Redesigning a nanobody against a DUF1508 protein

The target is a DUF1508 domain-containing protein from Zunongwangia: MYFKIYKESVGVFRFEFETVHGSFLFKGIGAFRSVDHCMKGITYFKSQSMYDSFFSRETDSGDNPYFLLVDQAGKRLGISDIYSSFTLMEQDINDLKNQIYAAPVEVILE

The starting nanobody, numbered sequentially rather than by an antibody scheme, is: QVQLQESGGGLVQAGGSLRLSCAASGRTFSISAMGWFRQAPGKEREFVAAVRWLGGFTYYADSVKGRFTISRDNAKNTVFLQMNSLKPEDTAVYYCAGRPPGVRGLEPESFAYWGKGTQVTVSS

The predicted pose of the binder on its target:
Amino acid sequence: MYFKIYKESVGVFRFEFETVHGSFLFKGIGAFRSVDHCMKGITYFKSQSMYDSFFSRETDSGDNPYFLLVDQAGKRLGISDIYSSFTLMEQDINDLKNQIYAAPVEVILE
Amino acid sequence: QVQLQESGGGLVQAGGSLRLSCAASGRTFSISAMGWFRQAPGKEREFVAAVRWLGGFTYYADSVKGRFTISRDNAKNTVFLQMNSLKPEDTAVYYCAGRPPGVRGLEPESFAYWGKGTQVTVSS
Repeated sequence: MYFKIYKESVGVFRFEFETVHGSFLFKGIGAFRSVDHCMKGITYFKSQSMYDSFFSRETDSGDNPYFLLVDQAGKRLGISDIYSSFTLMEQDINDLKNQIYAAPVEVILE
Repeated sequence: QVQLQESGGGLVQAGGSLRLSCAASGRTFSISAMGWFRQAPGKEREFVAAVRWLGGFTYYADSVKGRFTISRDNAKNTVFLQMNSLKPEDTAVYYCAGRPPGVRGLEPESFAYWGKGTQVTVSS
């Protein structure tokens, strides 16, 4: 599992967290001005990833589970894709709590 | 069950444009992404473009990036494929596809719901 930083356009950077199979588990919400700005966001995620309160459990209009990553004020910082069950979502959340802190960062420019 | 219906295919000269539509009905809450695949005679079905239902993130095959745009009608369960600068190599049957919840891949095997396809023919 690893973070990927990528350039979306000139002056617009984003990050996501991926499995080793190339699927993402969550994407960072919002755009960043630089790789360094993305790294600050990733550092914050690493500092909060052990806390269950960092992961907000949600359902869409069809009762499909997903999670948000939220700061202490409830600001949305990251978002998963939808899951087929709460059990599968909670398994991924548990894995994330164990994997985010030590996860490497890959930077894709061009 | 999810039902998918394509429209907008046809014959066009190289350099022209077409807009494909796909309307989803039924249990559309059983979809994590919608997108487009294409298959030319004697070739494997290949990924063209997709939009993720949650968050609206878009994905494109390298062969169409910059020429094709996928979009979603926020008020309806409809996706569009705007195809610009069409080439003879774009000639294929285009299939609308829906990916179920919990699936993350963009391979044909990751998609459970399929339209019947619409022919796009690009003449030189």

All structures and binding outcomes here are computed predictions, not measurements.

Round 1. Problem: If we swap in Y59Q, P101K and R104K, does predicted binding change? Solution: Yes, it falls sharply. In the starting binder's CDR3 loop, Pro101 rests on target Ile82, while Arg104 lies against target Asp81 and hydrogen-bonds to the Ile82 backbone. Tyr59, in CDR2, only grazes the target. The variant has no reliable pose, and no single replacement can be blamed. The starting design remains the current lead.

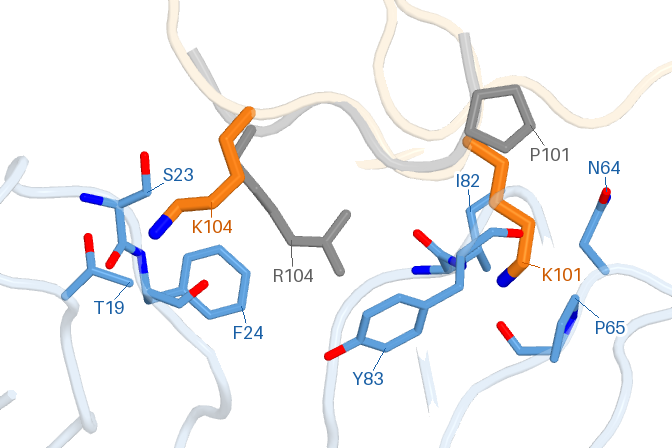
R104K and P101K are overlaid on the earlier pose near target Phe24, Asn64 and Ile82, with old side chains gray, new ones orange and target residues blue. In every panel, a dashed line is a polar contact in that particular model; only those that persist from model to model count as bonds in the text.

Round 2. Problem: Is F29Y with R52F and R99Y predicted to be better, worse or a tie? Solution: Much worse. In the current lead, CDR1's Phe29 leans on target Gly62, CDR2's Arg52 hydrogen-bonds to the backbone of target Ser80, and CDR3's Arg99 forms a salt bridge with target Asp81. The variant cannot be placed with confidence and is dropped. Removing positive charge around Asp81 is a possible cause.

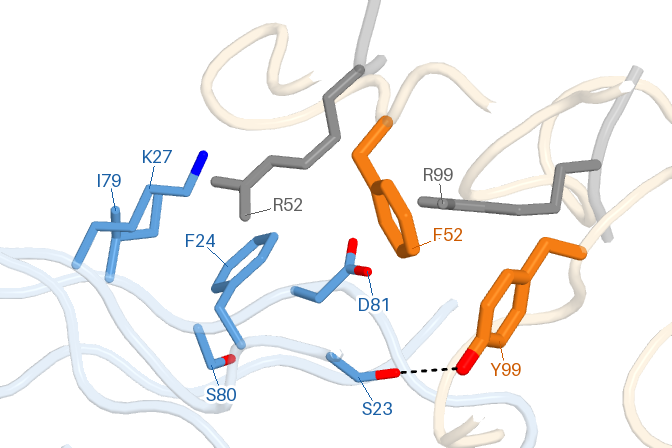
R52F and R99Y are shown with target Phe24, Ser80 and Asp81.

Round 3. Problem: Our budget covers only predicted improvements, so does F29W with R52S and G102R qualify? Solution: It doesn't; computed binding drops steeply. Serine is probably too short to reproduce binder Arg52's packing against target Phe24 and Asp81. Arginine might also disturb CDR3 where Gly102 pairs backbone to backbone with target Ile82. Without a dependable pose, neither idea can be separated from the extra bulk at binder position 29.

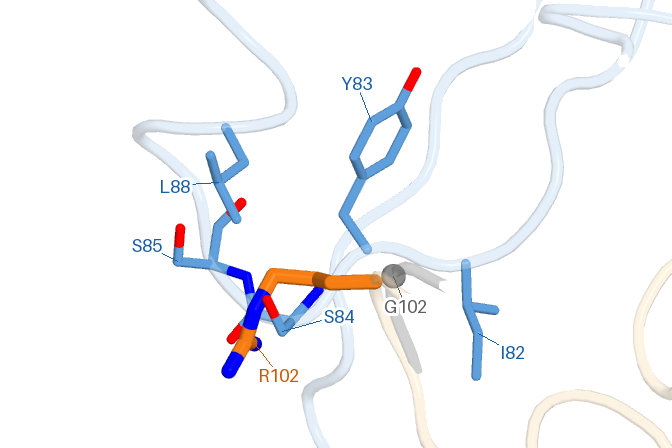
G102R is overlaid on the earlier pose beside target Ile82, Tyr83 and Ser84.

Round 4. Problem: Does R99Y alone alter the binder's modelled hold? Solution: Yes, it weakens greatly, and no convincing pose remains. Neutral tyrosine cannot replace the salt bridge from binder Arg99 to target Asp81, which suggests that this charge pair anchors CDR3. This replacement could be enough to explain round 2. Arg99 stays.

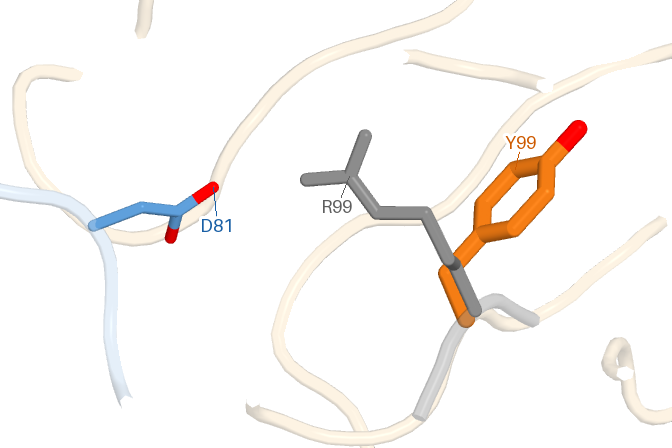
R99Y is overlaid on the earlier pose next to target Asp81.

Round 5. Problem: Better, worse or tie: what is the prediction for Y59W with R104Y? Solution: Far worse. Binder Tyr59 only brushes target Phe24 and Lys27, whereas Arg104 engages target Asp81 and the Ile82 backbone. A rigid, neutral ring may suit that acidic spot poorly, though the larger tryptophan could also contribute. The variant finds no clear placement and is set aside.

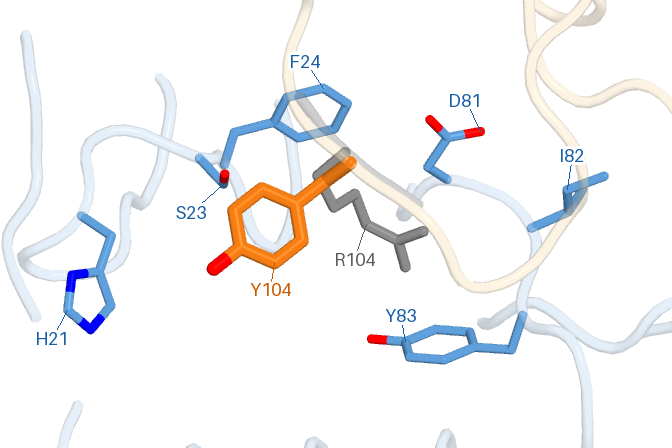
R104Y is overlaid on the earlier pose among target Phe24, Asp81 and Ile82.

Round 6. Problem: If only predicted gains earn a place, does F57A get one? Solution: It doesn't; expected binding plunges. Phe57, in the binder's CDR2, lies against target Lys27 and Ile79, whose hydrocarbon portions make a natural seat for a ring. Alanine leaves only a methyl group, and the pose becomes uncertain, so that packing is probably important.

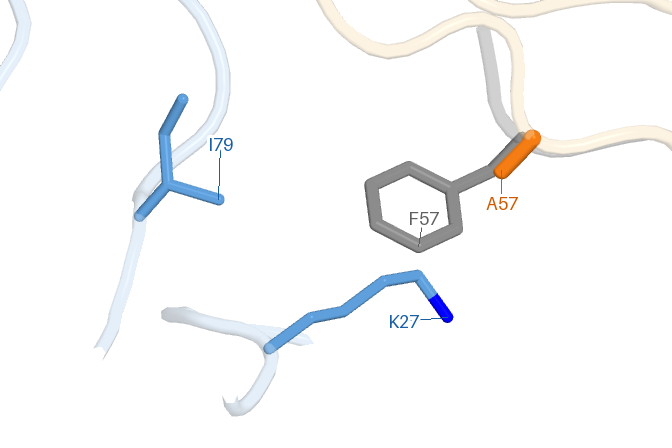
F57A is overlaid on the earlier pose beside target Lys27 and Ile79.

Round 7. Problem: With F29Y, S32D and P101L, is the binder expected to hold on any differently? Solution: Yes, far more weakly. In the current lead, Phe29 meets target Gly62, while CDR1's Ser32 and CDR3's Pro101 both touch target Ile82. Aspartate would put a charge beside that nonpolar side chain, and leucine would remove proline's restraint on the loop. With no trustworthy pose, these remain guesses, and none of the replacements is kept.

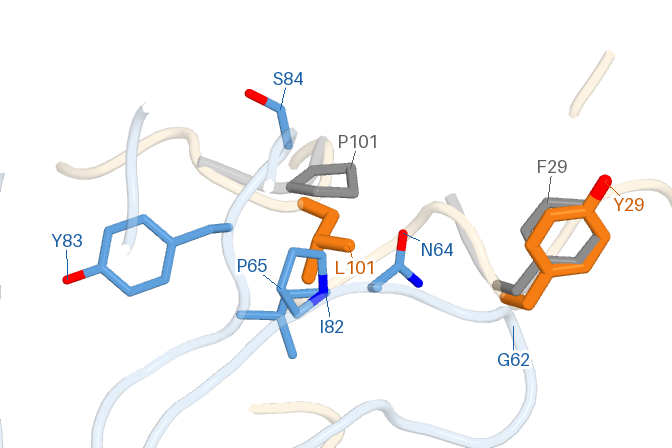
F29Y and P101L are overlaid on the earlier pose near target Gly62, Asn64 and Ile82.

Round 8. Problem: How should we tag R52S with L54P: better, worse or tie? Solution: Much worse, by prediction. Leu54, in the binder's CDR2, nestles among target Tyr66, Ile79, Asp81 and Ile82. Proline would shorten its reach and constrain the backbone, while serine would likely give up binder Arg52's packing against target Phe24. Either could explain the lack of a settled pose. The current lead stands.

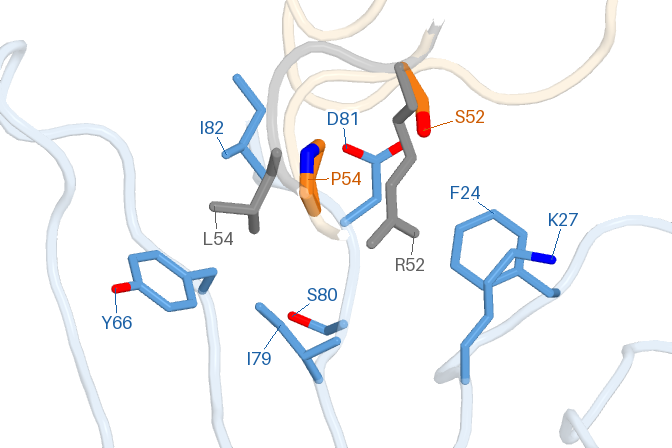
L54P and R52S are overlaid on the earlier pose with target Phe24, Tyr66, Ile79 and Ile82.

Round 9. Problem: Does F29Y with S32F and F57M merit a budget reserved for better binding? Solution: It doesn't; predicted binding is far lower. The variant adds a hydroxyl near target Gly62, puts a large ring where binder Ser32 meets target Ile82, and trades the ring against target Lys27 and Ile79 for a flexible chain. Crowding and lost packing are both plausible, but there is no reliable pose to distinguish them.

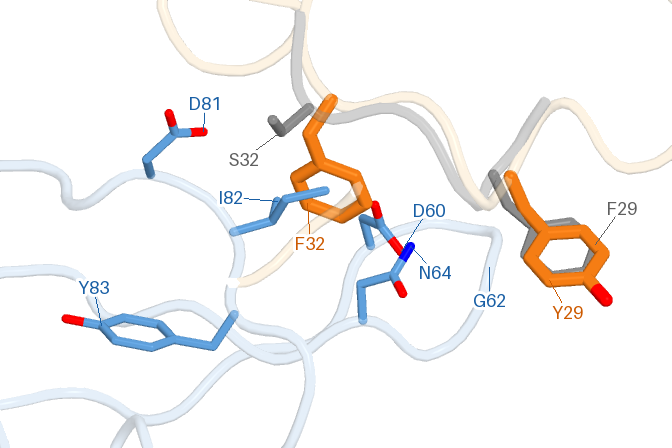
F29Y and S32F are overlaid on the earlier pose near target Gly62, Asn64 and Ile82.

Round 10. Problem: If we swap in F29G, S32G and R52F, does the predicted hold change? Solution: Yes, it improves. Binder Phe52 loses arginine's hydrogen bond to target Ser80 but still sits against Phe24 and Asp81. The new glycines at 29 and 32 only skim target Asn64 and Ile82, respectively. Elsewhere, binder Tyr59 gains a hydrogen bond to target Glu16 and packing against Lys27, and binder Arg104 gains a salt bridge to target Asp81. These gains may outweigh the thinner CDR1 contacts, although no replacement can take sole credit. This variant becomes the current lead.

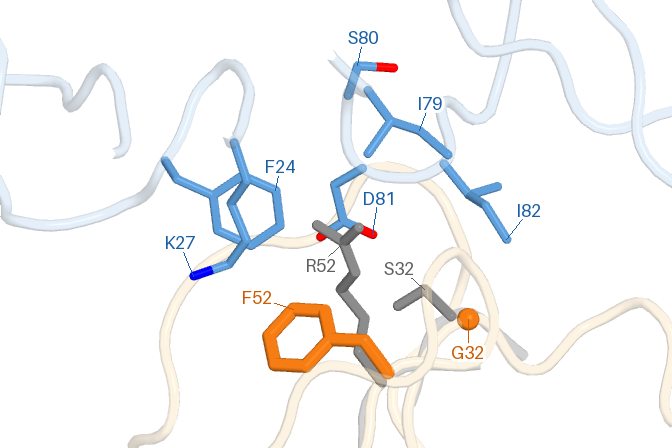
R52F and S32G are shown with target Phe24, Asp81 and Ile82.

Round 11. Problem: Is F57Y computed to be better, worse or a tie? Solution: Far worse. Tyrosine adds just a hydroxyl to the binder ring that rests on target Lys27 and Ile79, yet the pose is no longer well defined. The site may lack room for that group, or a partner to hydrogen-bond with it. Together with round 6, this suggests a close fit for phenylalanine, which stays.

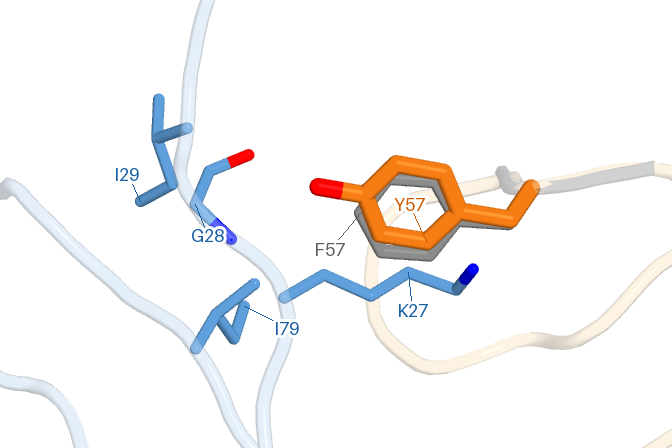
F57Y is overlaid on the earlier pose beside target Lys27, Gly28, Ile29 and Ile79.

Round 12. Problem: We can fund only improvements, so does F57Y with G102Y qualify? Solution: It doesn't; modelled binding falls heavily, with no credible pose. Tyrosine at binder position 102 could strain the backbone hydrogen bond to target Ile82. However, F57Y is already very damaging alone, so this round says little about G102Y itself.

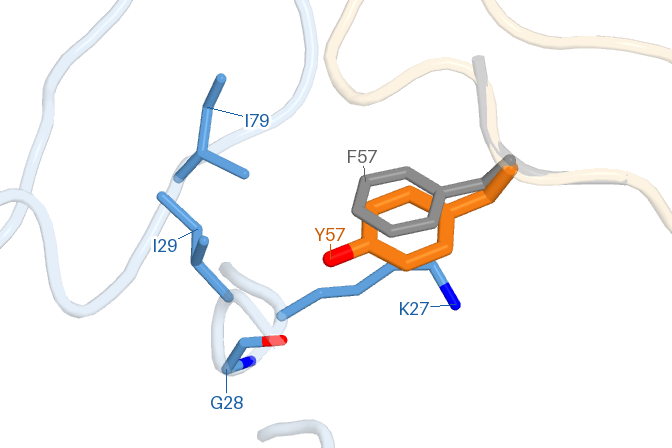
F57Y, from the paired variant, is overlaid on the earlier pose near target Lys27 and Ile79.

Round 13. Problem: Does G105S make a difference to the expected grip? Solution: Yes, it loosens drastically. Gly105, in the binder's CDR3, makes only glancing contact with target Ser23, and the serine variant cannot be placed reliably. The contacts don't explain so large a loss. The loop may need a backbone shape that favors glycine, and the current lead keeps it.

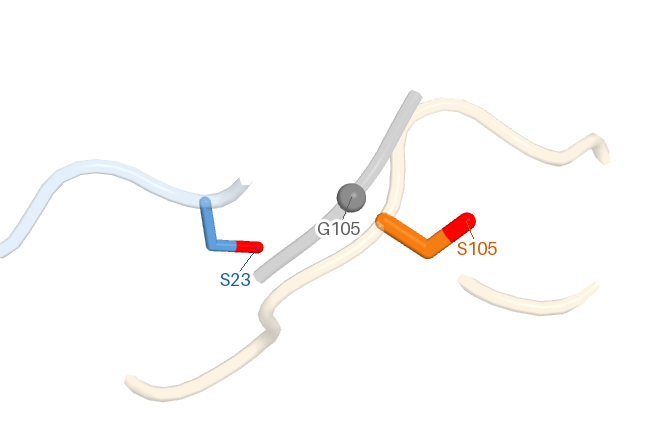
G105S is overlaid on the earlier pose next to target Ser23.

Round 14. Problem: Which tag fits the prediction for G32S: better, worse or tie? Solution: Better, by a wide margin. Binder Gly32 hardly reaches target Ile82, and restoring the original serine restores the packing there, probably by filling a small gap. So round 10 may have succeeded despite S32G, a reason to retest bundled replacements singly. The current lead now differs from the start by F29G and R52F.

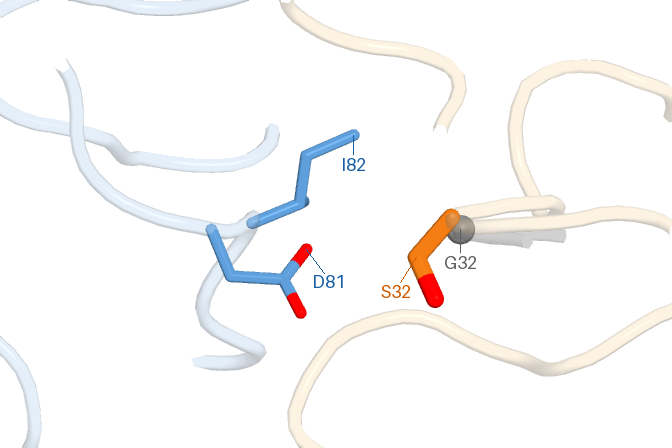
G32S is shown with target Asp81 and Ile82.

Round 15. Problem: Does G102D make the cut if we pay only for stronger binding? Solution: It doesn't; predicted binding goes down sharply. Binder Asp102 contacts target Tyr83, Ser84 and Leu88 and hydrogen-bonds to Ser84, but glycine's backbone bond to target Ile82 is gone. Binder Pro101 trades target Asn64 for Tyr83 and Ser84, and Arg104 moves its salt bridge from target Asp81 to Asp92. CDR3 appears to shift along the surface, and its new contacts seemingly cannot make up for those it leaves.

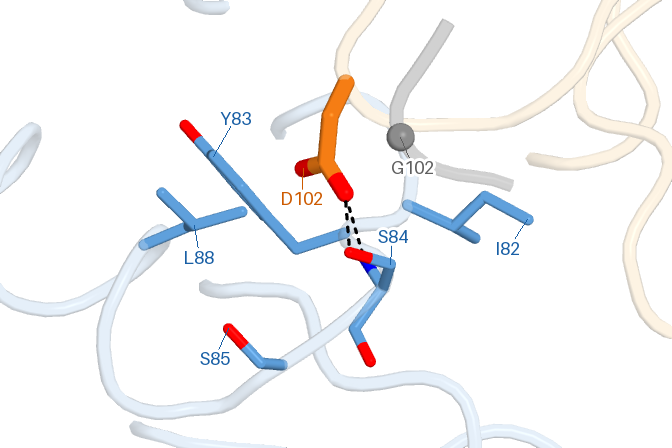
G102D is shown with target Ile82, Tyr83, Ser84 and Leu88.

Round 16. Problem: If we swap in F52L and F111Y, does the modelled binder hold on differently? Solution: Yes, it holds on better. Binder Leu52 stays against target Phe24 but no longer packs against Asp81, and binder Tyr59 loses its packing with target Lys27. Position 111, in CDR3, has no lasting target contact before or after. These contacts don't explain the gain, and neither replacement is tested alone. Both are carried forward.

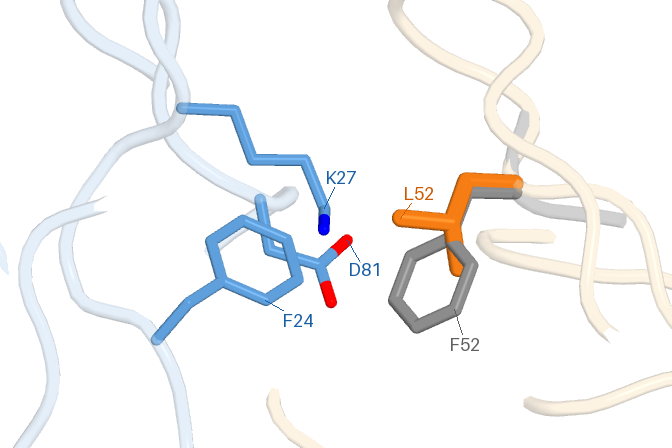
F52L is shown with target Phe24, Lys27 and Asp81.

The best design overall comes from round 16. It carries F29G, R52L and F111Y and is predicted to bind far better than the start, with a confidently modelled interface.

Its sequence is: QVQLQESGGGLVQAGGSLRLSCAASGRTGSISAMGWFRQAPGKEREFVAAVLWLGGFTYYADSVKGRFTISRDNAKNTVFLQMNSLKPEDTAVYYCAGRPPGVRGLEPESYAYWGKGTQVTVSS

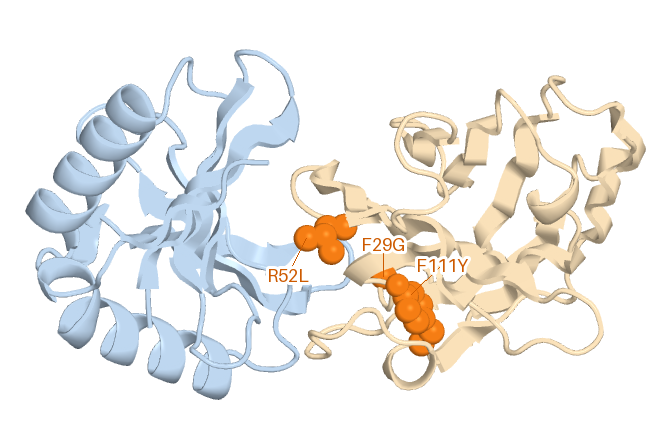
The final complex shows the target in pale blue and the binder in pale orange, with side chains that differ from the start as orange spheres.

What does this target want from a binder? The predictions favor a close fit around its stretch from Ile79 to Ile82. In CDR3, that means arginines at 99 and 104 forming salt bridges to target Asp81, proline at 101 against target Asn64 and Ile82, and glycine at 102 pairing with the Ile82 backbone. Single replacements support Arg99 and Gly102 directly, while the case for Pro101 and Arg104 rests on contacts and combined changes.

In CDR2, the predictions favor nonpolar packing: Phe57 on target Lys27 and Ile79, Leu54 among target Tyr66, Ile79 and Ile82, and leucine or phenylalanine at 52 against target Phe24. Binder Tyr59 adds a hydrogen bond to target Lys27 in the final model. In CDR1, serine at 32 is much preferred to glycine beside target Ile82, whereas glycine serves at 29, where the backbone makes the hydrogen bond to target Asn64.

The predictions argue against trimming binder Phe57 to alanine or giving it a hydroxyl, trading Arg99's charge for a neutral ring, and adding side chains at Gly102 or Gly105. They also disfavor new CDR3 contacts that come at the expense of those with target Asp81 and Ile82.